# Designing a nanobody against a nucleotidyl transferase domain

The target is a polymerase nucleotidyl transferase domain-containing protein from Cyanophyceae.

Target sequence: MLNQPISTVLTQVQQKLKQLYGEQLEKLILYGSQARGTAQPDSDIDILIVLKDVFNYSQESEKISQLIADLCLEYNVLISCAFANSEQLENYDSGFFGNVRKDGLVI

Starting nanobody, numbered sequentially along the chain: EVQLVESGGGLVQPGGSLTLSCAASGFTSDFDSFAWYRQAPGKKRELVAGIDRDGNPRYMDSVKGRFTISRDNAKNSVYLQMNSLRAEDTAVYYCATVIPYYSGFRPTAYKMLWGQGTLVTVSS

Modelled complex:
């Protein structure tokens, strides 16, 4: 069992990313073992950040880095972040996006 | 390799004071925020205090007003001044930070870095 409920961490992620991205944020998707209900006590929290438009992956990763690191430190959890736009999420035929469409939970 | 080394733990009477130090070395990436955690026997490791890159502190409710976290960026060090110590403060204290863990894969991951801990015993 985690020291903090995952729902508390997810609420903080939602609030901070919504503040950072505003209208550019299409949605947030929890995926991986947390979304499937198979997570172990030390499992990562896997988040897909879906943006409305074209983005530069490296720039967006850098933009969120301190925010995510601070949440990890505060809640003693590991949060893994990936980025996509709506077109990639809906249309790309890849194993990663296929699994997210199958198992992901919009948060 | 990044390392965190705690020092300053020891045996102290209730009502007493201790200062813990955390020296950080071996940085290969930005090092923004630090925290002190503690773990009492049979208990989960819990956050005590945190400090961000700007020096803004946060505290768990039970230590507010008694503990002060601070940082000295020139020395790459973080401190925890503990005053008015109580028996329930007895624990191993750990310095912690989080750094990006780059493995060459997406998504971006983060790694928790811990020191080996320093024991604080408040006699009762």

Every structure and binding effect here is predicted by computation, not measured in an experiment.

## Step 1: positions 100 and 108

Two swaps fall in the binder's CDR3 loop: proline 100 to arginine and threonine 108 to leucine. Pro100 has no lasting contact, while Thr108 shares a backbone hydrogen bond with target Cys81.

Predicted binding is essentially unchanged, so the starting design remains the parent sequence. Arg100 forms a salt bridge with target Glu62 and a hydrogen bond with Ser65. Leu108 keeps the backbone bond and rests against target Ser61 and Ile64. Extra contacts need not bring a net gain.

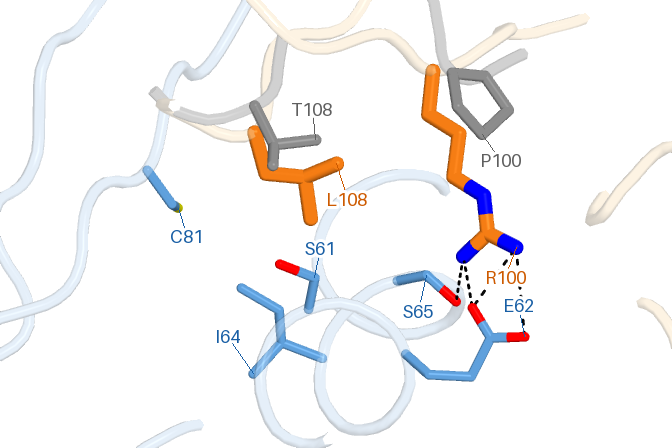
Threonine 108 to leucine and proline 100 to arginine, with old side chains gray, new ones orange, and target Ser61, Glu62, Ile64, Ser65 and Cys81 blue. Dashes in these pictures mark polar contacts in a single prediction; a bond that most other predictions lack is treated as absent in the text.

## Step 2: positions 56 and 100

Asparagine 56 to aspartate, in CDR2, joins proline 100 to arginine. Neither original residue steadily touches the target.

Computed binding drops sharply, and both swaps are discarded. Arg100 still pairs with target Glu62, but the nanobody shifts position. Since that arginine is tolerated in step 1, suspicion falls on Asp56, whose negative charge may sit poorly near an acidic target surface.

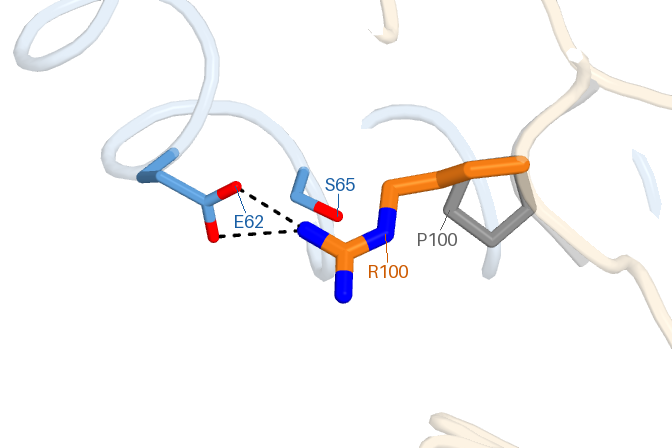
Proline 100 to arginine, with target Glu62 and Ser65.

## Step 3: positions 98 and 108

The swaps are valine 98 to alanine and threonine 108 to leucine. Val98 lies against Ala69, Cys72 and Leu73 on a target helix, and Thr108 bonds to the backbone of target Cys81.

The variant comes out behind in the prediction and is set aside. Ala98 no longer reaches target Cys72, while Leu108 touches target Ser61. Binder Tyr37 loses its bond to the backbone of target Asn76, though binder Tyr110 gains a backbone bond with target Ile79. Looser packing may contribute, but neither swap is isolated.

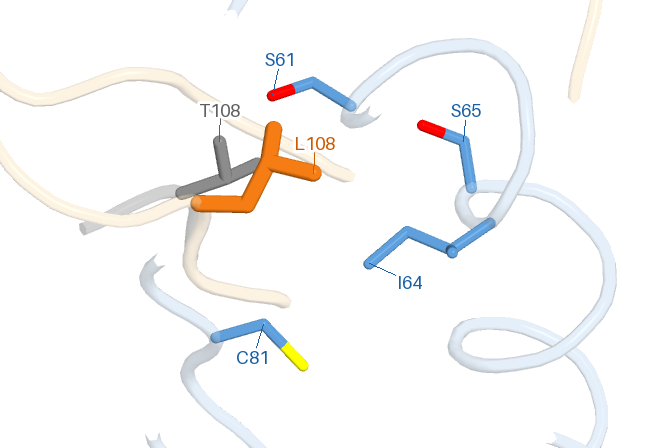
Threonine 108 to leucine, with target Ser61, Ile64, Ser65 and Cys81.

## Step 4: positions 97 and 110

Here threonine 97 to valine accompanies tyrosine 110 to phenylalanine. Thr97 only grazes target Leu73, whereas Tyr110 covers target Ser65, Ile68, Ala69 and Cys72.

Predicted binding is much weaker, and the parent sequence stands. No reliable bound arrangement emerges, so contacts cannot explain the loss. Each swap removes a hydroxyl, and the one on Thr97 might support the base of the loop.

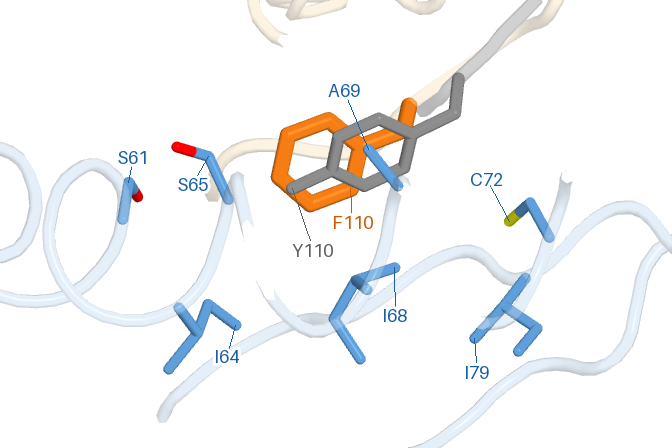
Tyrosine 110 to phenylalanine, with target residues including Ser65, Ile68, Ala69 and Cys72.

## Step 5: positions 106 and 112

This step combines arginine 106 to glycine with methionine 112 to lysine. Arg106 leans on target Tyr57, and Met112 on target Leu73 and Asn76.

The pair is expected to hurt and is not kept. Gly106 hardly reaches target Tyr57. Lys112 hydrogen-bonds to target Asn76 and touches Leu78, but leaves Leu73. Binder Tyr37 loses its bonds to the target backbone at Glu74 and Asn76, and binder Trp114 parts from Asn76. The new polar contacts may displace more useful ones.

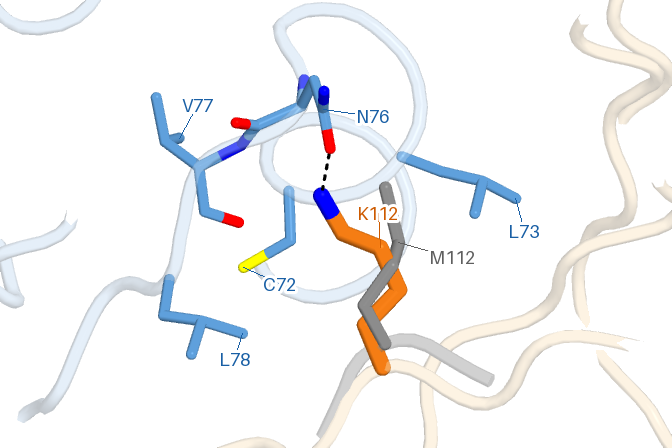
Methionine 112 to lysine, with target residues including Leu73, Asn76 and Leu78.

## Step 6: positions 106 and 110

Arginine 106 to glycine now comes with tyrosine 110 to leucine. Arg106 contacts target Tyr57, and the Tyr110 ring spans the target helix from Ser65 to Cys72.

Computed binding goes down, so neither swap stays. Gly106 makes no lasting contact, and Leu110 retains only target Ile68 and Ala69. A branched side chain probably covers this stretch less fully than a flat ring, although the glycine may share responsibility.

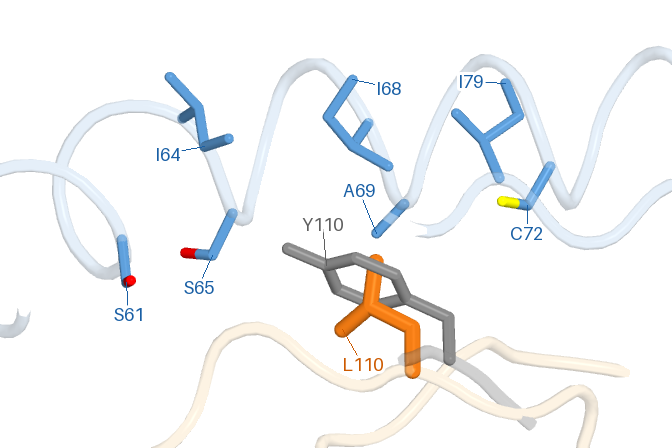
Tyrosine 110 to leucine, with target residues including Ser65, Ile68, Ala69 and Cys72.

## Step 7: positions 32 and 107

The swaps are aspartate 32 to leucine, in CDR1, and proline 107 to phenylalanine. Asp32 brushes target Gln66, and Pro107 sits on target Ala82.

The prediction is about level, leaving the parent sequence in place. Leu32 remains peripheral. Phe107 keeps the contact with target Ala82 and adds a hydrogen bond to Tyr57. That bond uses the binder's backbone, so it gives no sign that a ring is needed here.

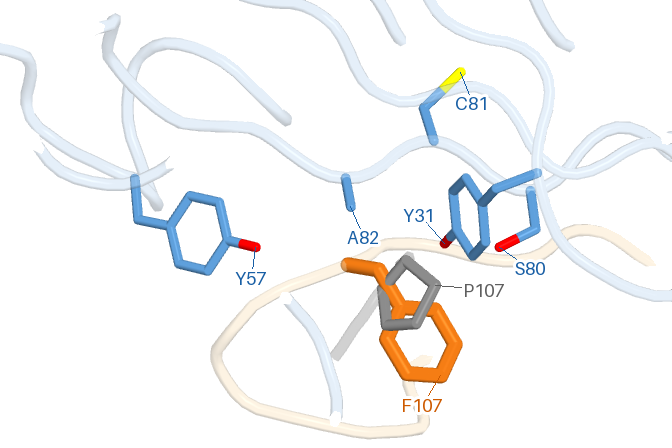
Proline 107 to phenylalanine, with target Tyr31, Tyr57, Ser80, Cys81 and Ala82.

## Step 8: positions 107 and 112

Proline 107 to valine is paired with methionine 112 to isoleucine. The proline touches target Ala82, and the methionine touches target Leu73 and Asn76.

Computed binding holds about steady, and the pair is not adopted. Val107 stays on target Ala82 and bonds through its backbone to Tyr57. Binder Arg106, Thr108 and Tyr110 gain hydrogen bonds with target Phe83, Tyr57 and Ile79, respectively. Ile112 loses target Leu73, which may offset those gains.

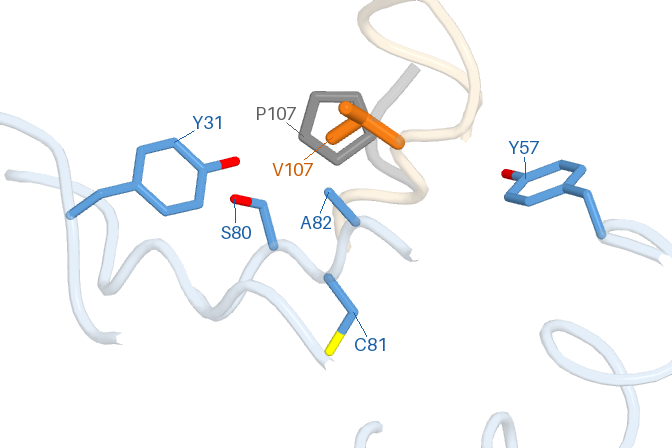
Proline 107 to valine, with target residues including Tyr57 and Ala82.

## Step 9: positions 97 and 106

Next come threonine 97 to glutamine and arginine 106 to proline. Thr97 skims target Leu73, while Arg106 rests on target Tyr57.

Predicted binding is weaker, and the parent sequence is retained. The new residues make much the same contacts as the old, leaving the decline unexplained. Proline's restricted backbone or glutamine's extra length could disturb the loop.

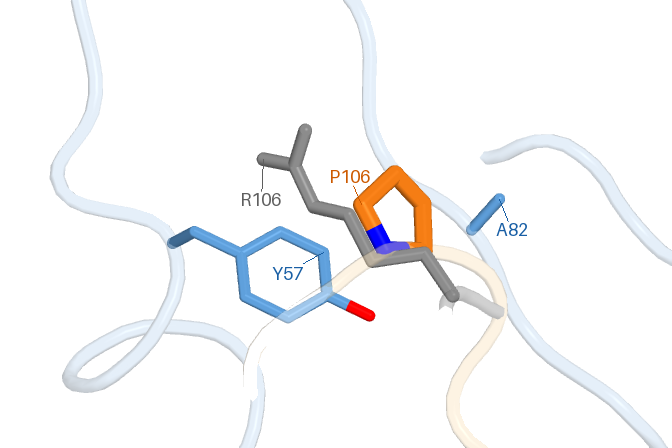
Arginine 106 to proline, with target Tyr57 and Ala82.

## Step 10: positions 108 and 110

Threonine 108 to leucine is combined with tyrosine 110 to phenylalanine. Thr108 holds the backbone of target Cys81, and Tyr110 lies across target Ser65, Ile68, Ala69 and Cys72.

This variant comes out ahead in the prediction and becomes the parent sequence. Leu108 preserves the backbone bond while fitting against target Ser61, Ile64 and Ser65, and Phe110 keeps the ring's contacts. Together they plausibly form a continuous nonpolar surface along the helix, though neither earns the credit alone. Phenylalanine's acceptance here also points to Val97 as the likelier problem in step 4.

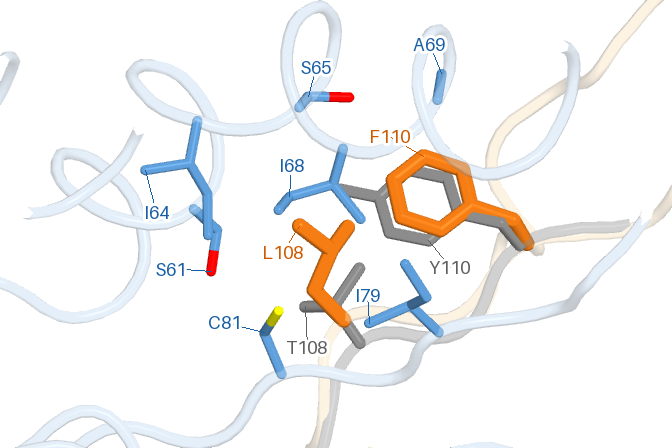
Tyrosine 110 to phenylalanine and threonine 108 to leucine, with target residues including Ser61, Ile64, Ser65 and Ile68.

## Step 11: positions 58 and 108

The swaps are arginine 58 to tyrosine and leucine 108 to valine. Arg58 forms a salt bridge with target Glu74, and Leu108 meets target Ser61, Ile64, Ser65 and Cys81.

The combination is expected to hurt badly and is dropped. Tyr58 touches target Glu74 but cannot balance its charge, and the shorter Val108 loses target Ser65. Binder Phe31 picks up target Ser65 and Gln66, apparently too little to repay the lost salt bridge and reduced reach.

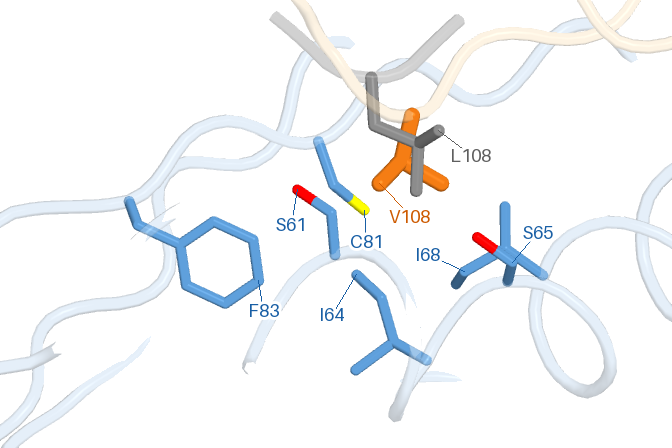
Leucine 108 to valine, with target residues including Ser61, Ile64, Ser65 and Cys81.

## Step 12: positions 53 and 98

Arginine 53 to leucine accompanies valine 98 to methionine. Arg53 lies against target Gln66 and hydrogen-bonds to it, while Val98 nestles among target Ala69, Cys72 and Leu73.

Computed binding falls steeply, so the parent sequence stays. The nanobody cannot be placed with confidence, making any explanation tentative. Leucine cannot supply arginine's side-chain hydrogen bond, and methionine may crowd the helix.

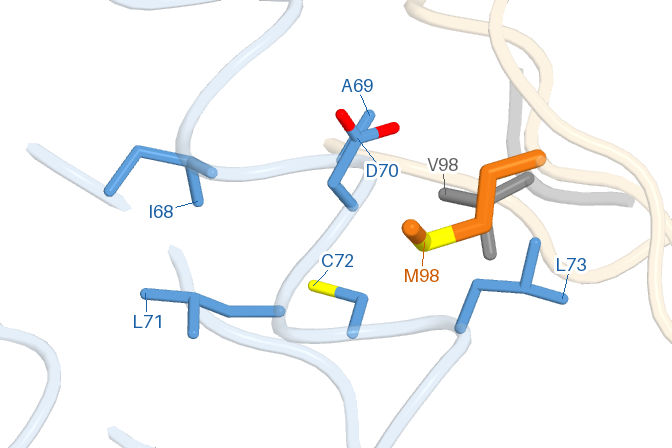
Valine 98 to methionine, laid onto the parent's pose, with target residues including Ala69, Cys72 and Leu73.

## Step 13: positions 106 and 107

Two neighbours change together: arginine 106 to glycine and proline 107 to valine. In the current parent, Arg106 only brushes target Tyr57, and Pro107 rests on target Ala82.

Predicted binding is stronger, and both swaps enter the parent sequence. Gly106 lightly touches target Tyr57 and the strand from Cys81 to Phe83. The Val107 backbone bonds to target Tyr57, and binder Phe31 gains contact with target Gln66.

Glycine adds flexibility, and replacing proline frees a backbone NH, so the loop may settle more comfortably. Each swap has appeared earlier without a gain, suggesting that the benefit depends on the surrounding sequence.

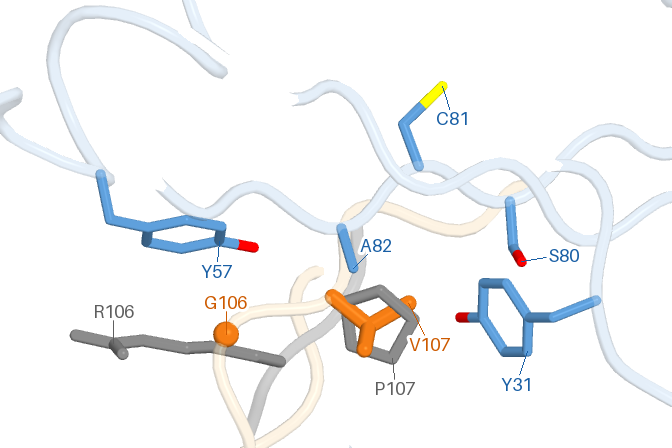
Proline 107 to valine and arginine 106 to glycine, with target residues including Tyr57, Cys81 and Ala82.

## Step 14: positions 33 and 35

CDR1 receives serine 33 to aspartate and alanine 35 to leucine. Ser33 hydrogen-bonds to target Asp70, and Ala35 sits against target Leu73.

The variant comes out far behind in the prediction and is discarded. There is no dependable complex to inspect. Asp33 would plausibly repel target Asp70, and Leu35 may be too bulky for the space alanine occupies.

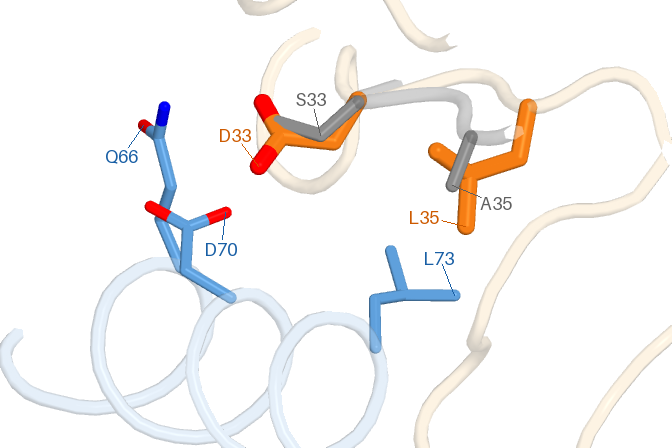
Serine 33 to aspartate and alanine 35 to leucine, with target Gln66, Asp70 and Leu73.

## Step 15: positions 32 and 100

Aspartate 32 to leucine is tried with proline 100 to arginine. Asp32 now has no stable partner, and Pro100 just grazes target Ser65.

Predicted binding scarcely moves, and neither swap is kept. Leu32 contacts target Ser65, Gln66 and Ala69, while Arg100 again engages target Glu62 and Ser65. However, binder Asp52 approaches the like-charged target Asp70, and binder Phe31, Val98 and Leu108 give up some packing. The gains and losses may cancel.

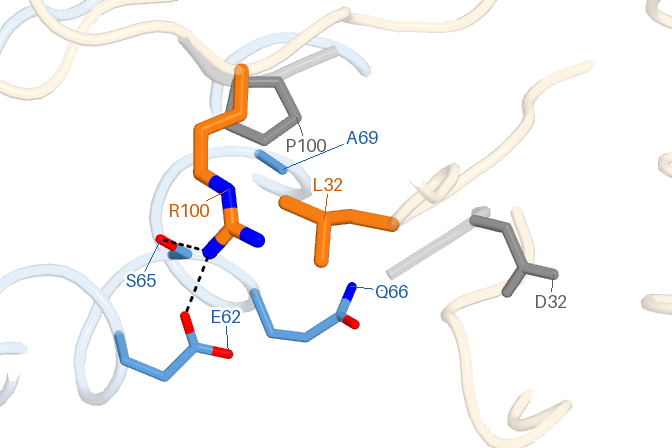
Aspartate 32 to leucine and proline 100 to arginine, with target Glu62, Ser65, Gln66 and Ala69.

## Step 16: positions 53 and 108

The swaps are arginine 53 to glutamine and leucine 108 to alanine. Arg53 hydrogen-bonds to target Gln66. Leu108 covers target Ser61, Ile64 and Ser65, and its backbone bonds to Tyr57 and Cys81.

Computed binding goes down, and the parent sequence is unchanged. Gln53 touches target Gln66 without the hydrogen bond. Ala108 keeps the backbone bonds but loses the helix packing, and binder Phe110 slips off target Cys72. Both replacements may be too short for their jobs.

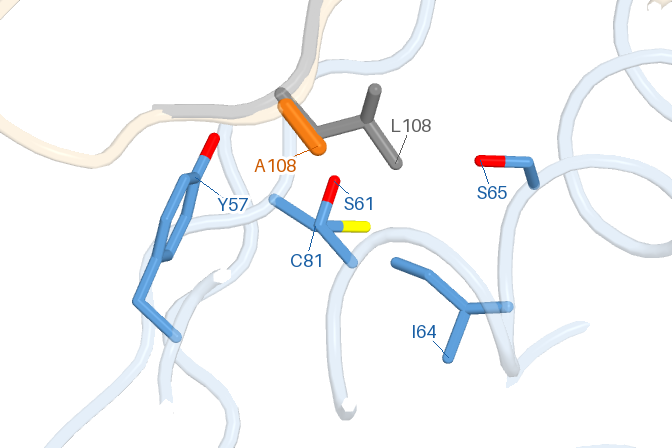
Leucine 108 to alanine, with target Tyr57, Ser61, Ile64, Ser65 and Cys81.

## Step 17: positions 31 and 98

Phenylalanine 31 to isoleucine joins valine 98 to alanine. Phe31 lies on target Gln66 and Ala69, and Val98 on target Ala69, Cys72 and Leu73.

The prediction is roughly a tie, so the parent sequence remains. Ile31 has no steady contact, and Ala98 keeps only target Ala69. Binder Asp32 gains target Gln66, while binder Met112 leaves target Asn76. The contacts do not explain this tolerance, which cautions against blaming Ala98 alone for step 3.

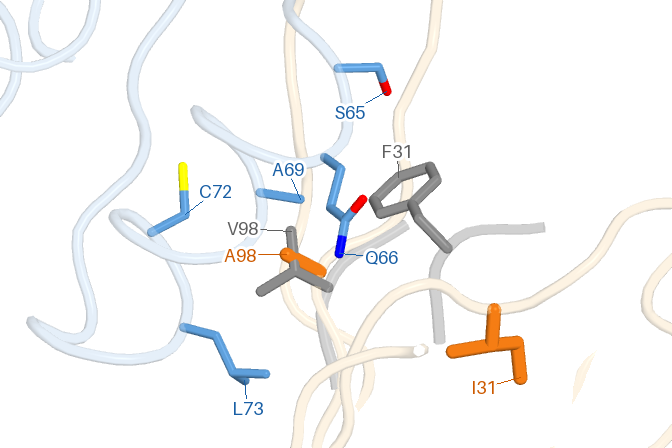
Valine 98 to alanine and phenylalanine 31 to isoleucine, with target Ser65, Gln66, Ala69, Cys72 and Leu73.

## The resulting design

The best design is the parent sequence from step 13, carrying Gly106, Val107, Leu108 and Phe110. Its predicted binding is much stronger than that of the starting nanobody, and its interface is modelled with confidence.

Final sequence: EVQLVESGGGLVQPGGSLTLSCAASGFTSDFDSFAWYRQAPGKKRELVAGIDRDGNPRYMDSVKGRFTISRDNAKNSVYLQMNSLRAEDTAVYYCATVIPYYSGFGVLAFKMLWGQGTLVTVSS

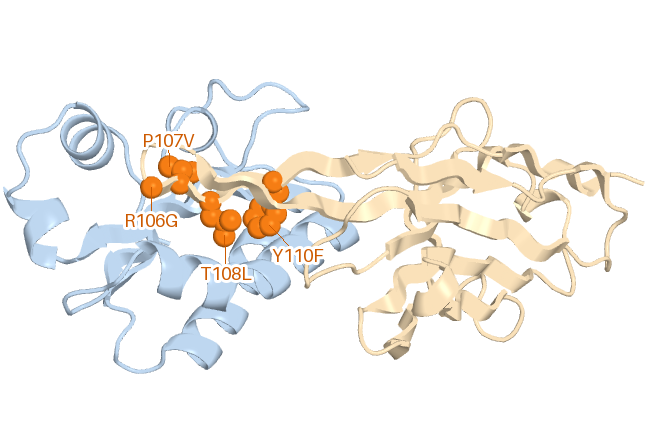
The whole final complex, with the target pale blue, the binder pale orange, and side chains that differ from the start as orange spheres.

## What this target wants from a binder

The predictions favor nonpolar coverage of the target's helical surface from Ser61 to Cys72, with leucine's reach at binder position 108 and an aromatic ring at 110. They also favor glycine and valine together at binder positions 106 and 107, in a loop whose backbone bonds to target Tyr57 and Cys81.

The favored design keeps its polar partners: binder Ser33 with target Asp70, binder Arg53 with target Gln66, and binder Arg58 with target Glu74. Compact Ala35 and Val98 and flexible Met112 on the binder surround target Leu73, while framework residues Tyr37, Leu47 and Trp114 hold the end of that helix and the adjoining loop.

The predictions argue against acidic residues at binder positions 33 and 56, extra bulk at 35 and 98, shorter side chains at 108, lysine at 112, and replacing Arg53, Arg58 or Thr97. Each of these warnings is an inference from paired swaps.